Nanobody design review: a conjugal transfer protein from Enterobacter agglomerans

A helical methionine, contacted by two loops of the starting nanobody, marks this site on the Enterobacter agglomerans conjugal transfer protein. Cysteines and small residues surround it, with polar loops at the edges. All structures and outcomes here are computed, and none comes from an experiment.

Target: MKLSATAVALLCLTASYAAPSYAKDPCATVMCMYGKVTGNSGGDDCKGPEKDFFDIVKKKKGKFQASKTSDARKTFLVECKGADPSSIAEIISKFGRSS

Starting binder: QVQLVETGGGLVQAGGSLRLSCAASGRTSDIHSVAWFRQAPGTEREFVALIAFDDLTFYADSVKGRFVISRDNDKNMAYLQMNSLKSEDTAIYYCGAATKLFLKNPFSEEAYDYWGQGTQVTVSS

The two are predicted to dock like this:
């Protein structure tokens, strides 16, 4: 696409102007955690998104609450309004109750 | 050195269906994700759907439940099945391909390294 070559340079500049909002943080976590489900390491790029997931912990009187933790983690992932719900369910099934 | 070619566009009545295809050639083993974007006259190019590694999928809210993205890696093809089409779906549809396994901003054009020429979809009421 001839427009794409010139537009790629122009699109890079316009893409710099497009500051995506908060939706990308939950979506980055969905992508990185799905990679953990399927055995694909995201390396350094996924350290933050994975930490965002595992730092969601619910406790009652100091005791880890696995079901409440899982629910809270799911609530965070569903903020990614594009993501496939079955993939979110796989993430929660494997990692939602982990401490 | 990846080339993408969209096909399957055309004129369709509202409520109808179309299936878009994105054929990849060249160094296709470097491609991890394929997305569809669209652009109507006077608007910015907007995200439609993404299929990433291990068939993880994402959809824009405006098409969720109506459009289905899929791919056949053996044939280097990606597809967008568009059902229940509305006049608001009228646009040029572009396929884009990304070589990074994990995309930071998957809903942004800048995440994609290669683009096709686009195919026109026109939905008449």
């Amino acid at each position: 696409m001839k427009l794409s070559a010139t537009a790629v340079a122009l699109l890079c500049l316009t893409a710099s102007y497009a500051a995506p909002s908060y939706a990308k943080d939950p979506c980055a976590t969905v992508m990185c955690m799905y990679g953990k489900v399927t055995g694909n390491s995201g390396g350094d790029d996924c350290k933050g998104p994975e930490k965002d997931f595992f730092d969601i912990v619910k406790k009652k009187k100091g005791k880890f609450q696995a079901s409440k933790t899982s629910d809270a983690r799911k609530t965070f992932l569903v903020e990614c309004k594009g993501a496939d719900p079955s993939s979110i369910a796989e993430i929660i099934s494997k990692f939602g109750r982990s401490s | 050195q990846v080339q993408l070619v969209e096909t399957g566009g055309g004129l369709v009545q509202a409520g109808g269906s179309l299936r878009l295809s994105c054929a990849a050639s060249g160094r296709t083993s470097d491609i991890h994700s394929v997305a569809w974007f669209r652009q109507a006259p006077g608007t910015e190019r907007e995200f439609v759907a993404l299929i990433a590694f291990d068939d993880l999928t994402f959809y824009a809210d405006s098409v969720k439940g109506r459009f289905v993205i899929s791919r056949d890696n053996d044939k280097n093809m990606a597809y967008l099945q568009m059902n229940s089409l509305k006049s608001e779906d009228t646009a040029i549809y572009y396929c884009g391909a990304a070589t990074k396994l994990f995309l930071k901003n998957p809903f942004s054009e800048e995440a994609y390294d290669y683009w096709g020429q686009g195919t026109q979809v026109t939905v008449s009421s």

Numbering is sequential along each chain, with no antibody scheme applied. The methionine is target M31, met by binder F53, L56 and F58 from CDR2 and by F102 and L103 from CDR3. Each mutant is built on and compared with the baseline, the best design so far, and only improvements carry forward.

N105Y in CDR3 is predicted to make a better binder and becomes the baseline. The asparagine has no stable contact, whereas the tyrosine rests against target D25 and hydrogen-bonds to it through the backbone, which may steady the loop.

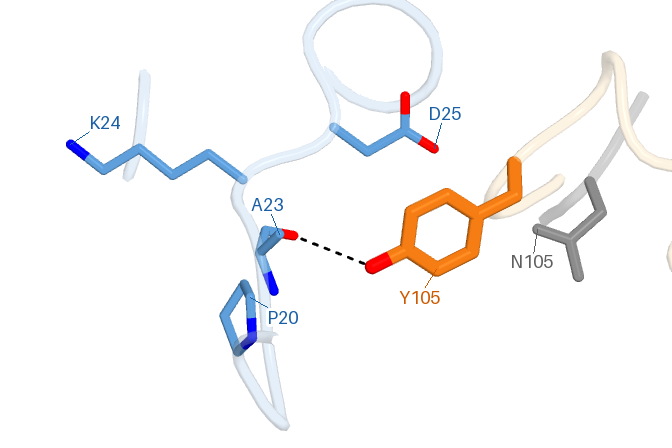
N105Y near target A23, K24 and D25, with the old side chain gray, the new one orange and target residues blue. These views use one predicted model apiece and draw its polar contacts as dashes; the text follows the consensus of the predictions, so the two can differ.

The binder bearing D54L is predicted to stick far worse than the baseline. The CDR2 aspartate hydrogen-bonds to target T38 and N40. A leucine side chain cannot, which may be why the mutant has no reliable placement.

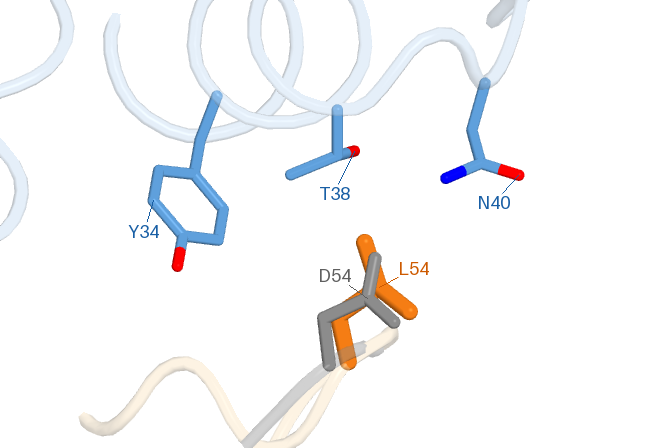
D54L beside target Y34, T38 and N40.

F58S against the baseline gives a large predicted advantage to the baseline. The CDR2 ring lies across target V30, M31, C80, G82 and A83, while serine only grazes K81 through A83. Leaving this largely nonpolar patch uncovered is the likely cost, and binder D54 also loses its bond to target T38.

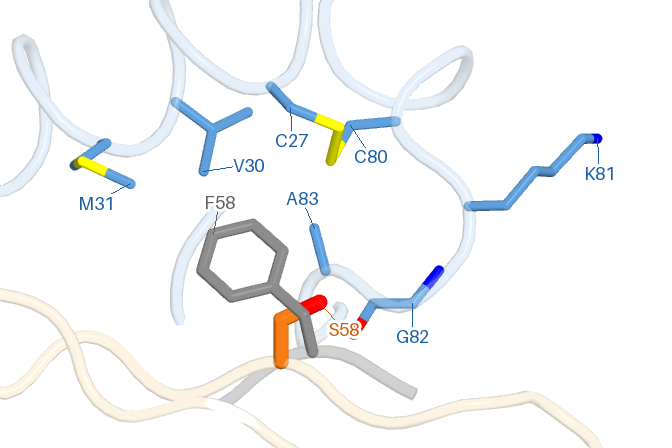
F58S among target V30, M31, C80, G82 and A83.

With F58P/F102Q/P106V, the complex is expected to form far less readily, and no dependable arrangement emerges. The substitutions remove the ring at 58, a CDR3 ring spanning target M31, C32 and C46, and a proline against target C27 and M31. Lost nonpolar packing is plausible, though the effects cannot be separated.

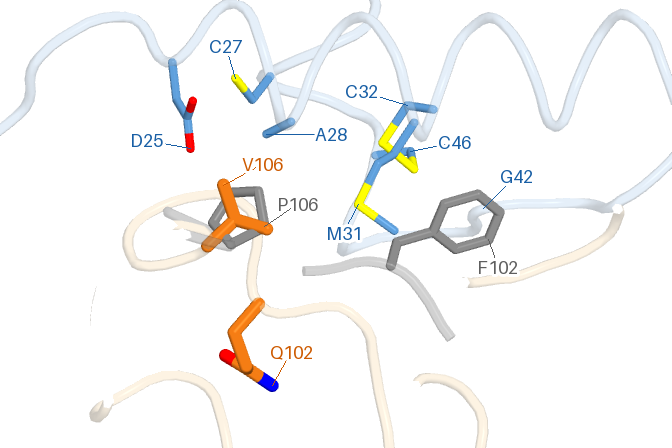
F102Q and P106V overlaid on the earlier pose, near target C27, M31, C32 and C46.

F102I leaves predicted binding on par with the baseline and is not kept. Isoleucine retains target M31, C32 and C46 and adds A28, while giving up G35 and the N40 to G42 loop. An aliphatic side chain apparently serves as well as a ring here.

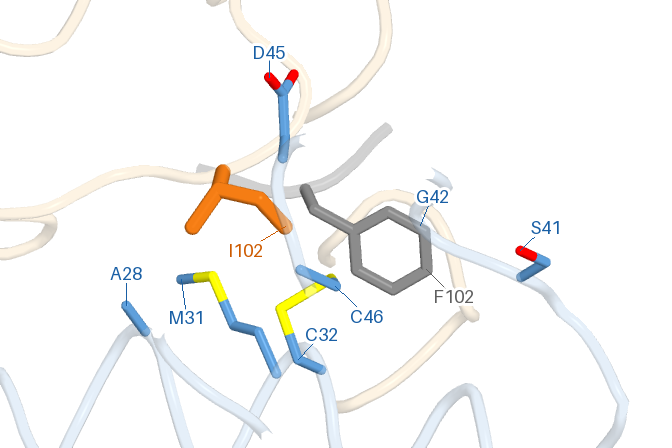
F102I among target A28, M31, C32 and C46.

Carrying F53L/L101F/Y105L/P106N, the binder is modelled as holding far more weakly, with no settled position. In the baseline, F53 lies against target M31, Y34 and G35, Y105 against D25, and P106 against C27 and M31, while L101 hardly reaches the surface. Both loops change, so no single substitution takes the blame.

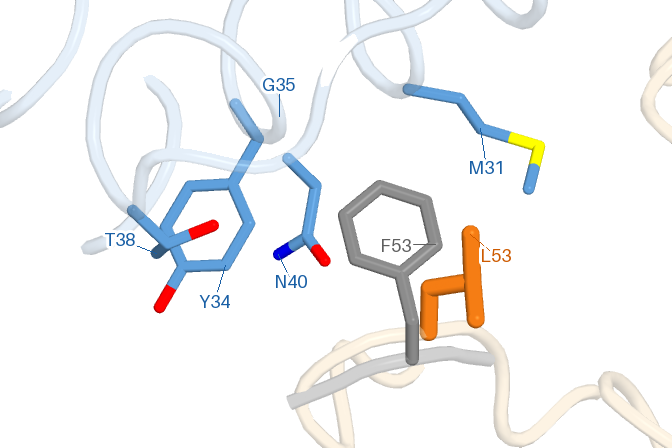
F53L overlaid on the earlier pose, near target M31, Y34 and G35.

K104R/Y105K has the advantage in predicted binding and becomes the baseline. Arginine brushes target D25 and A28, as the lysine did, and now also D45 and P49. Binder K105 keeps the backbone bond to D25 without the ring's packing. Extra positive charge may suit the target's aspartates, but these light contacts do not establish that.

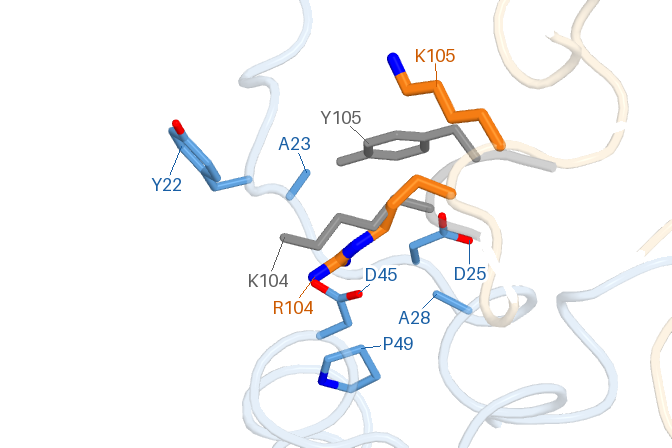
K104R/Y105K near target D25, A28, D45 and P49.

If the binder takes F53G/D54E/L101F, the complex is predicted to form much less readily, and its geometry is uncertain. Glycine removes the ring from the target helix, glutamate lengthens the side chain that bonds to target T38 and N40, and phenylalanine adds bulk near target M31. Any of these could contribute.

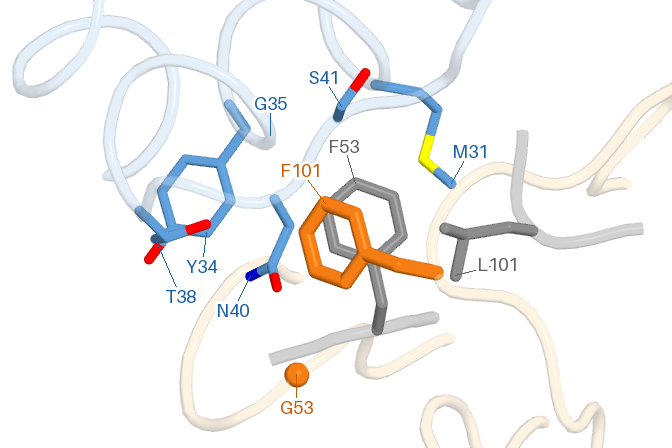
L101F and F53G near target M31, Y34, G35 and S41.

L101W alone gives a far poorer binder in the prediction. Leucine only skims target M31, while tryptophan reaches G42 and C46. However, binder F53 loses target Y34, F58 loses V30, and F102 shifts away from S41, suggesting that the large ring displaces its neighbors in this setting.

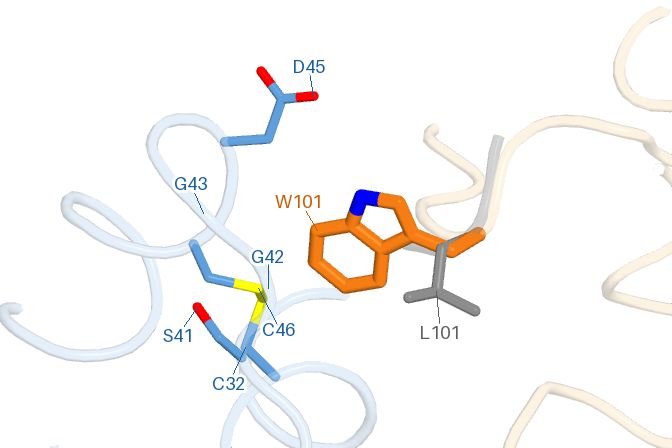
L101W near target C32, S41, G42 and C46.

The binder with D54N is expected to stick far less well and cannot be placed with confidence. Asparagine could in principle still bond to target T38 and N40, but it drops the charge and turns an acceptor into a donor. The present loop arrangement may depend on the carboxylate.

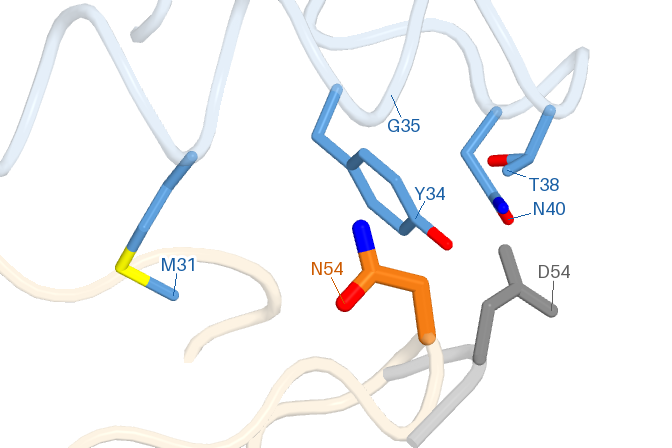
D54N overlaid on the earlier pose, beside target Y34, T38 and N40.

Between F53L/D54F/Y59N and the baseline, computed binding strongly favors the baseline, and the mutant finds no clear docking position. Phenylalanine cannot supply the side-chain bonds to target T38 and N40, and leucine offers the helix less surface. Binder Y59 bonds to target G82 backbone to backbone, so the effect of replacing it is unclear.

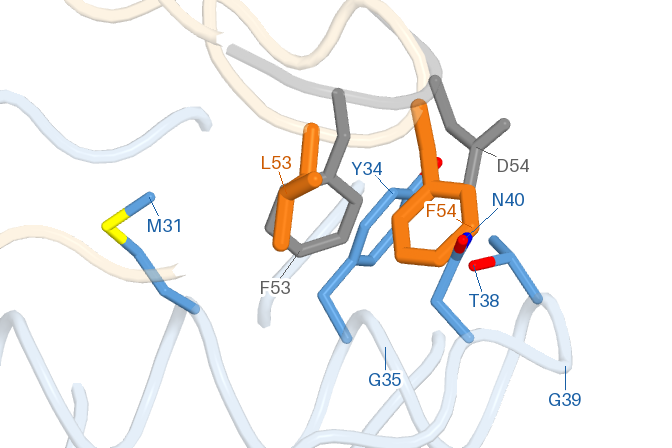
D54F and F53L overlaid on the earlier pose, near target M31, Y34, T38 and N40.

After L101W/K105G, the complex is predicted to assemble far less readily, with no trustworthy geometry. The tryptophan is already unfavorable alone on this baseline. Glycine could preserve the backbone bond to target D25, but it brings no rescue.

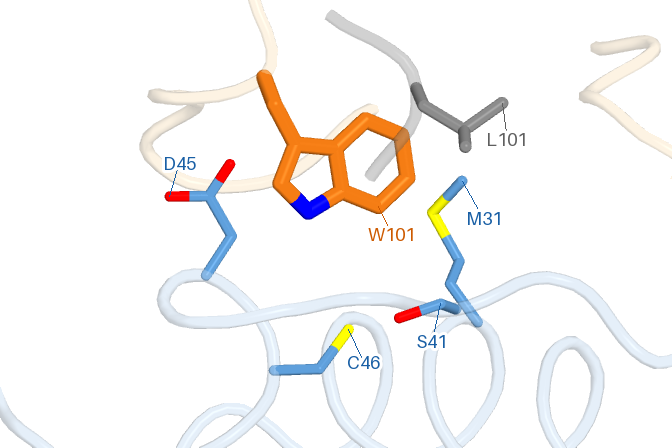
L101W overlaid on the earlier pose, near target M31, S41, D45 and C46.

F53Y/D54N/F102V yields a better predicted binder and becomes the baseline. The ring at 53 moves from the target helix to the N40 to G42 loop, hydrogen-bonding to its backbone. Binder N54 trades bonds with target T38 and N40 for one to the M31 backbone. V102 withdraws from that loop and sits against target A28, C32 and D45. The smaller valine may make room for tyrosine, though no substitution is isolated. D54N, very costly alone, is acceptable in this company.

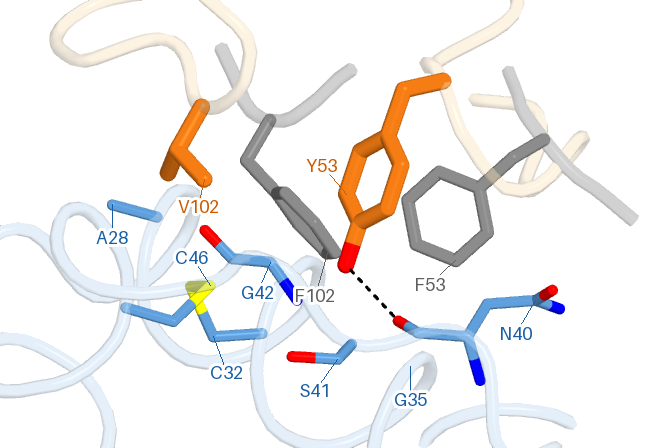
F102V and F53Y among target A28, C32, N40, S41 and G42.

The binder bearing Y59L/L101W/K105G/Y112F is predicted to stick better and is carried forward. L59 and G105 keep their backbone bonds to target G82 and D25. W101 only grazes target M31, S41 and G42, and position 112 stays without a stable contact. Binder L56 regains target M31 and T57 its backbone bond to D84, but other packing is lost, so the contacts do not clearly explain the gain. The earlier shrinking of residue 102 may be what lets tryptophan fit.

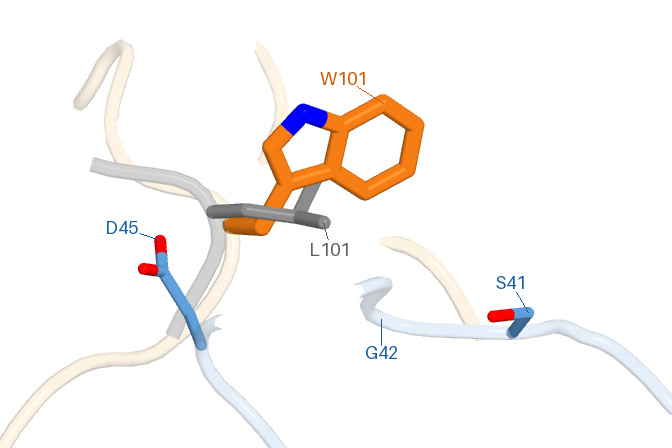
L101W near target S41, G42 and D45.

T57L against the baseline is a predicted tie, so threonine stays. Both residues at this CDR2 position pair their backbone with that of target D84, which probably explains why the side chain makes little difference.

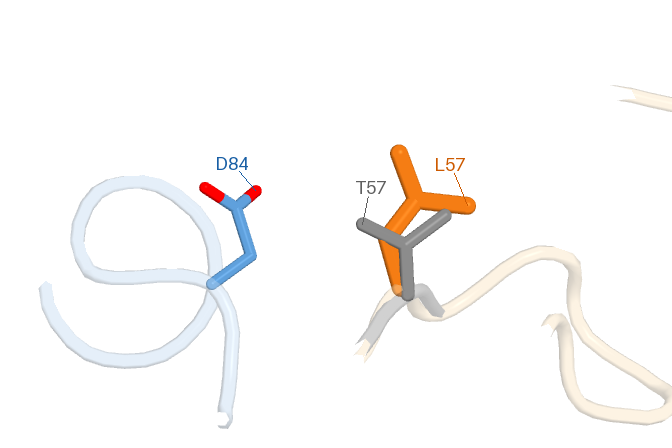
T57L beside target D84.

With Y53P, the complex is expected to form more readily, and this mutant becomes the baseline. Proline gives up the tyrosine's loop contacts and scarcely meets target M31. Binder N54, however, exchanges its bond to M31 for bonds to target T38 and the N40 backbone, and W101 now lies against target M31, C32, S41, G42 and C46. Removing the tyrosine probably frees space for tryptophan, and proline may also help orient N54.

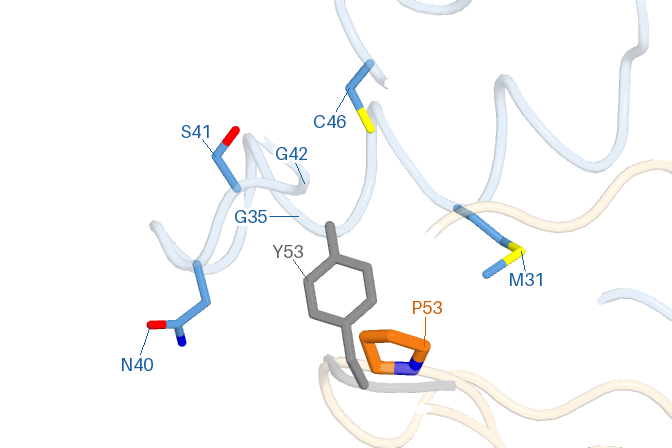
Y53P near target M31, N40, S41 and G42.

L59H/W101N makes a poorer binder by prediction and is dropped. Histidine keeps the backbone bond to target G82 and adds a hydrogen bond to D84, while asparagine replaces the tryptophan's broad packing with a bond to the target G42 backbone. The new polar contacts probably fail to repay the lost burial, although neither substitution is tested alone.

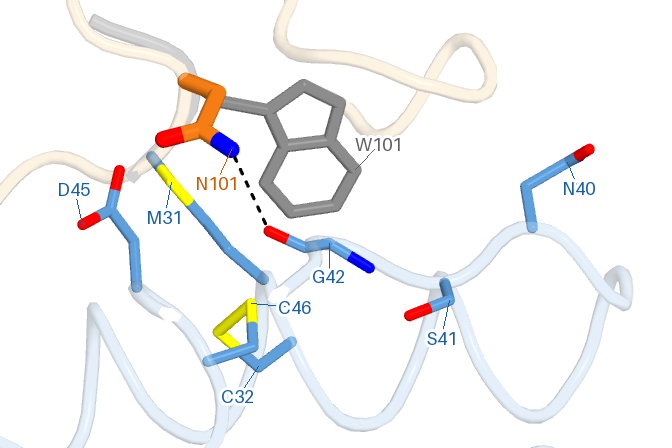
W101N among target M31, C32, S41, G42 and C46.

The best design overall is the baseline reached with Y53P, predicted to bind far better than the start. Its net substitutions are F53P/D54N/Y59L/L101W/F102V/K104R/N105G/Y112F.

Final binder: QVQLVETGGGLVQAGGSLRLSCAASGRTSDIHSVAWFRQAPGTEREFVALIAPNDLTFLADSVKGRFVISRDNDKNMAYLQMNSLKSEDTAIYYCGAATKWVLRGPFSEEAFDYWGQGTQVTVSS

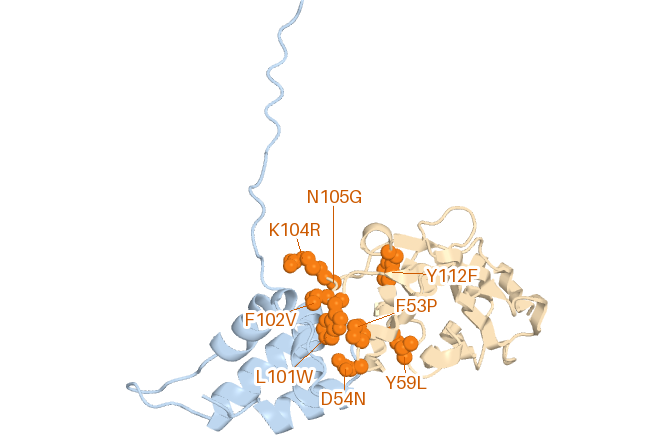
The final complex, with the target pale blue, the binder pale orange and side chains that differ from the start as orange spheres.

The predictions favor nonpolar cover on both sides of target M31. From CDR2, that means L56 on the helix and phenylalanine at 58 reaching toward target C80 and A83. From CDR3, it means a sizeable hydrophobic side chain over target C32 and C46, best supplied by W101 with a compact valine at 102 and proline at 53.

At the edges, they favor a short hydrogen-bonding residue at binder 54 facing target T38 and N40: aspartate with the original neighbors, asparagine with the remodelled ones. Binder R104 ends in a modelled salt bridge with target D25. Positions 57, 59 and 105 bond through their backbones and accept more than one kind of side chain.

They disfavor a hydrophobic residue at 54, a small polar one at 58 and probably at 101, and tryptophan at 101 while phenylalanines occupy 53 and 102. Positions 53, 54, 101 and 102 are best varied together, since the same substitution can fare very differently with different neighbors.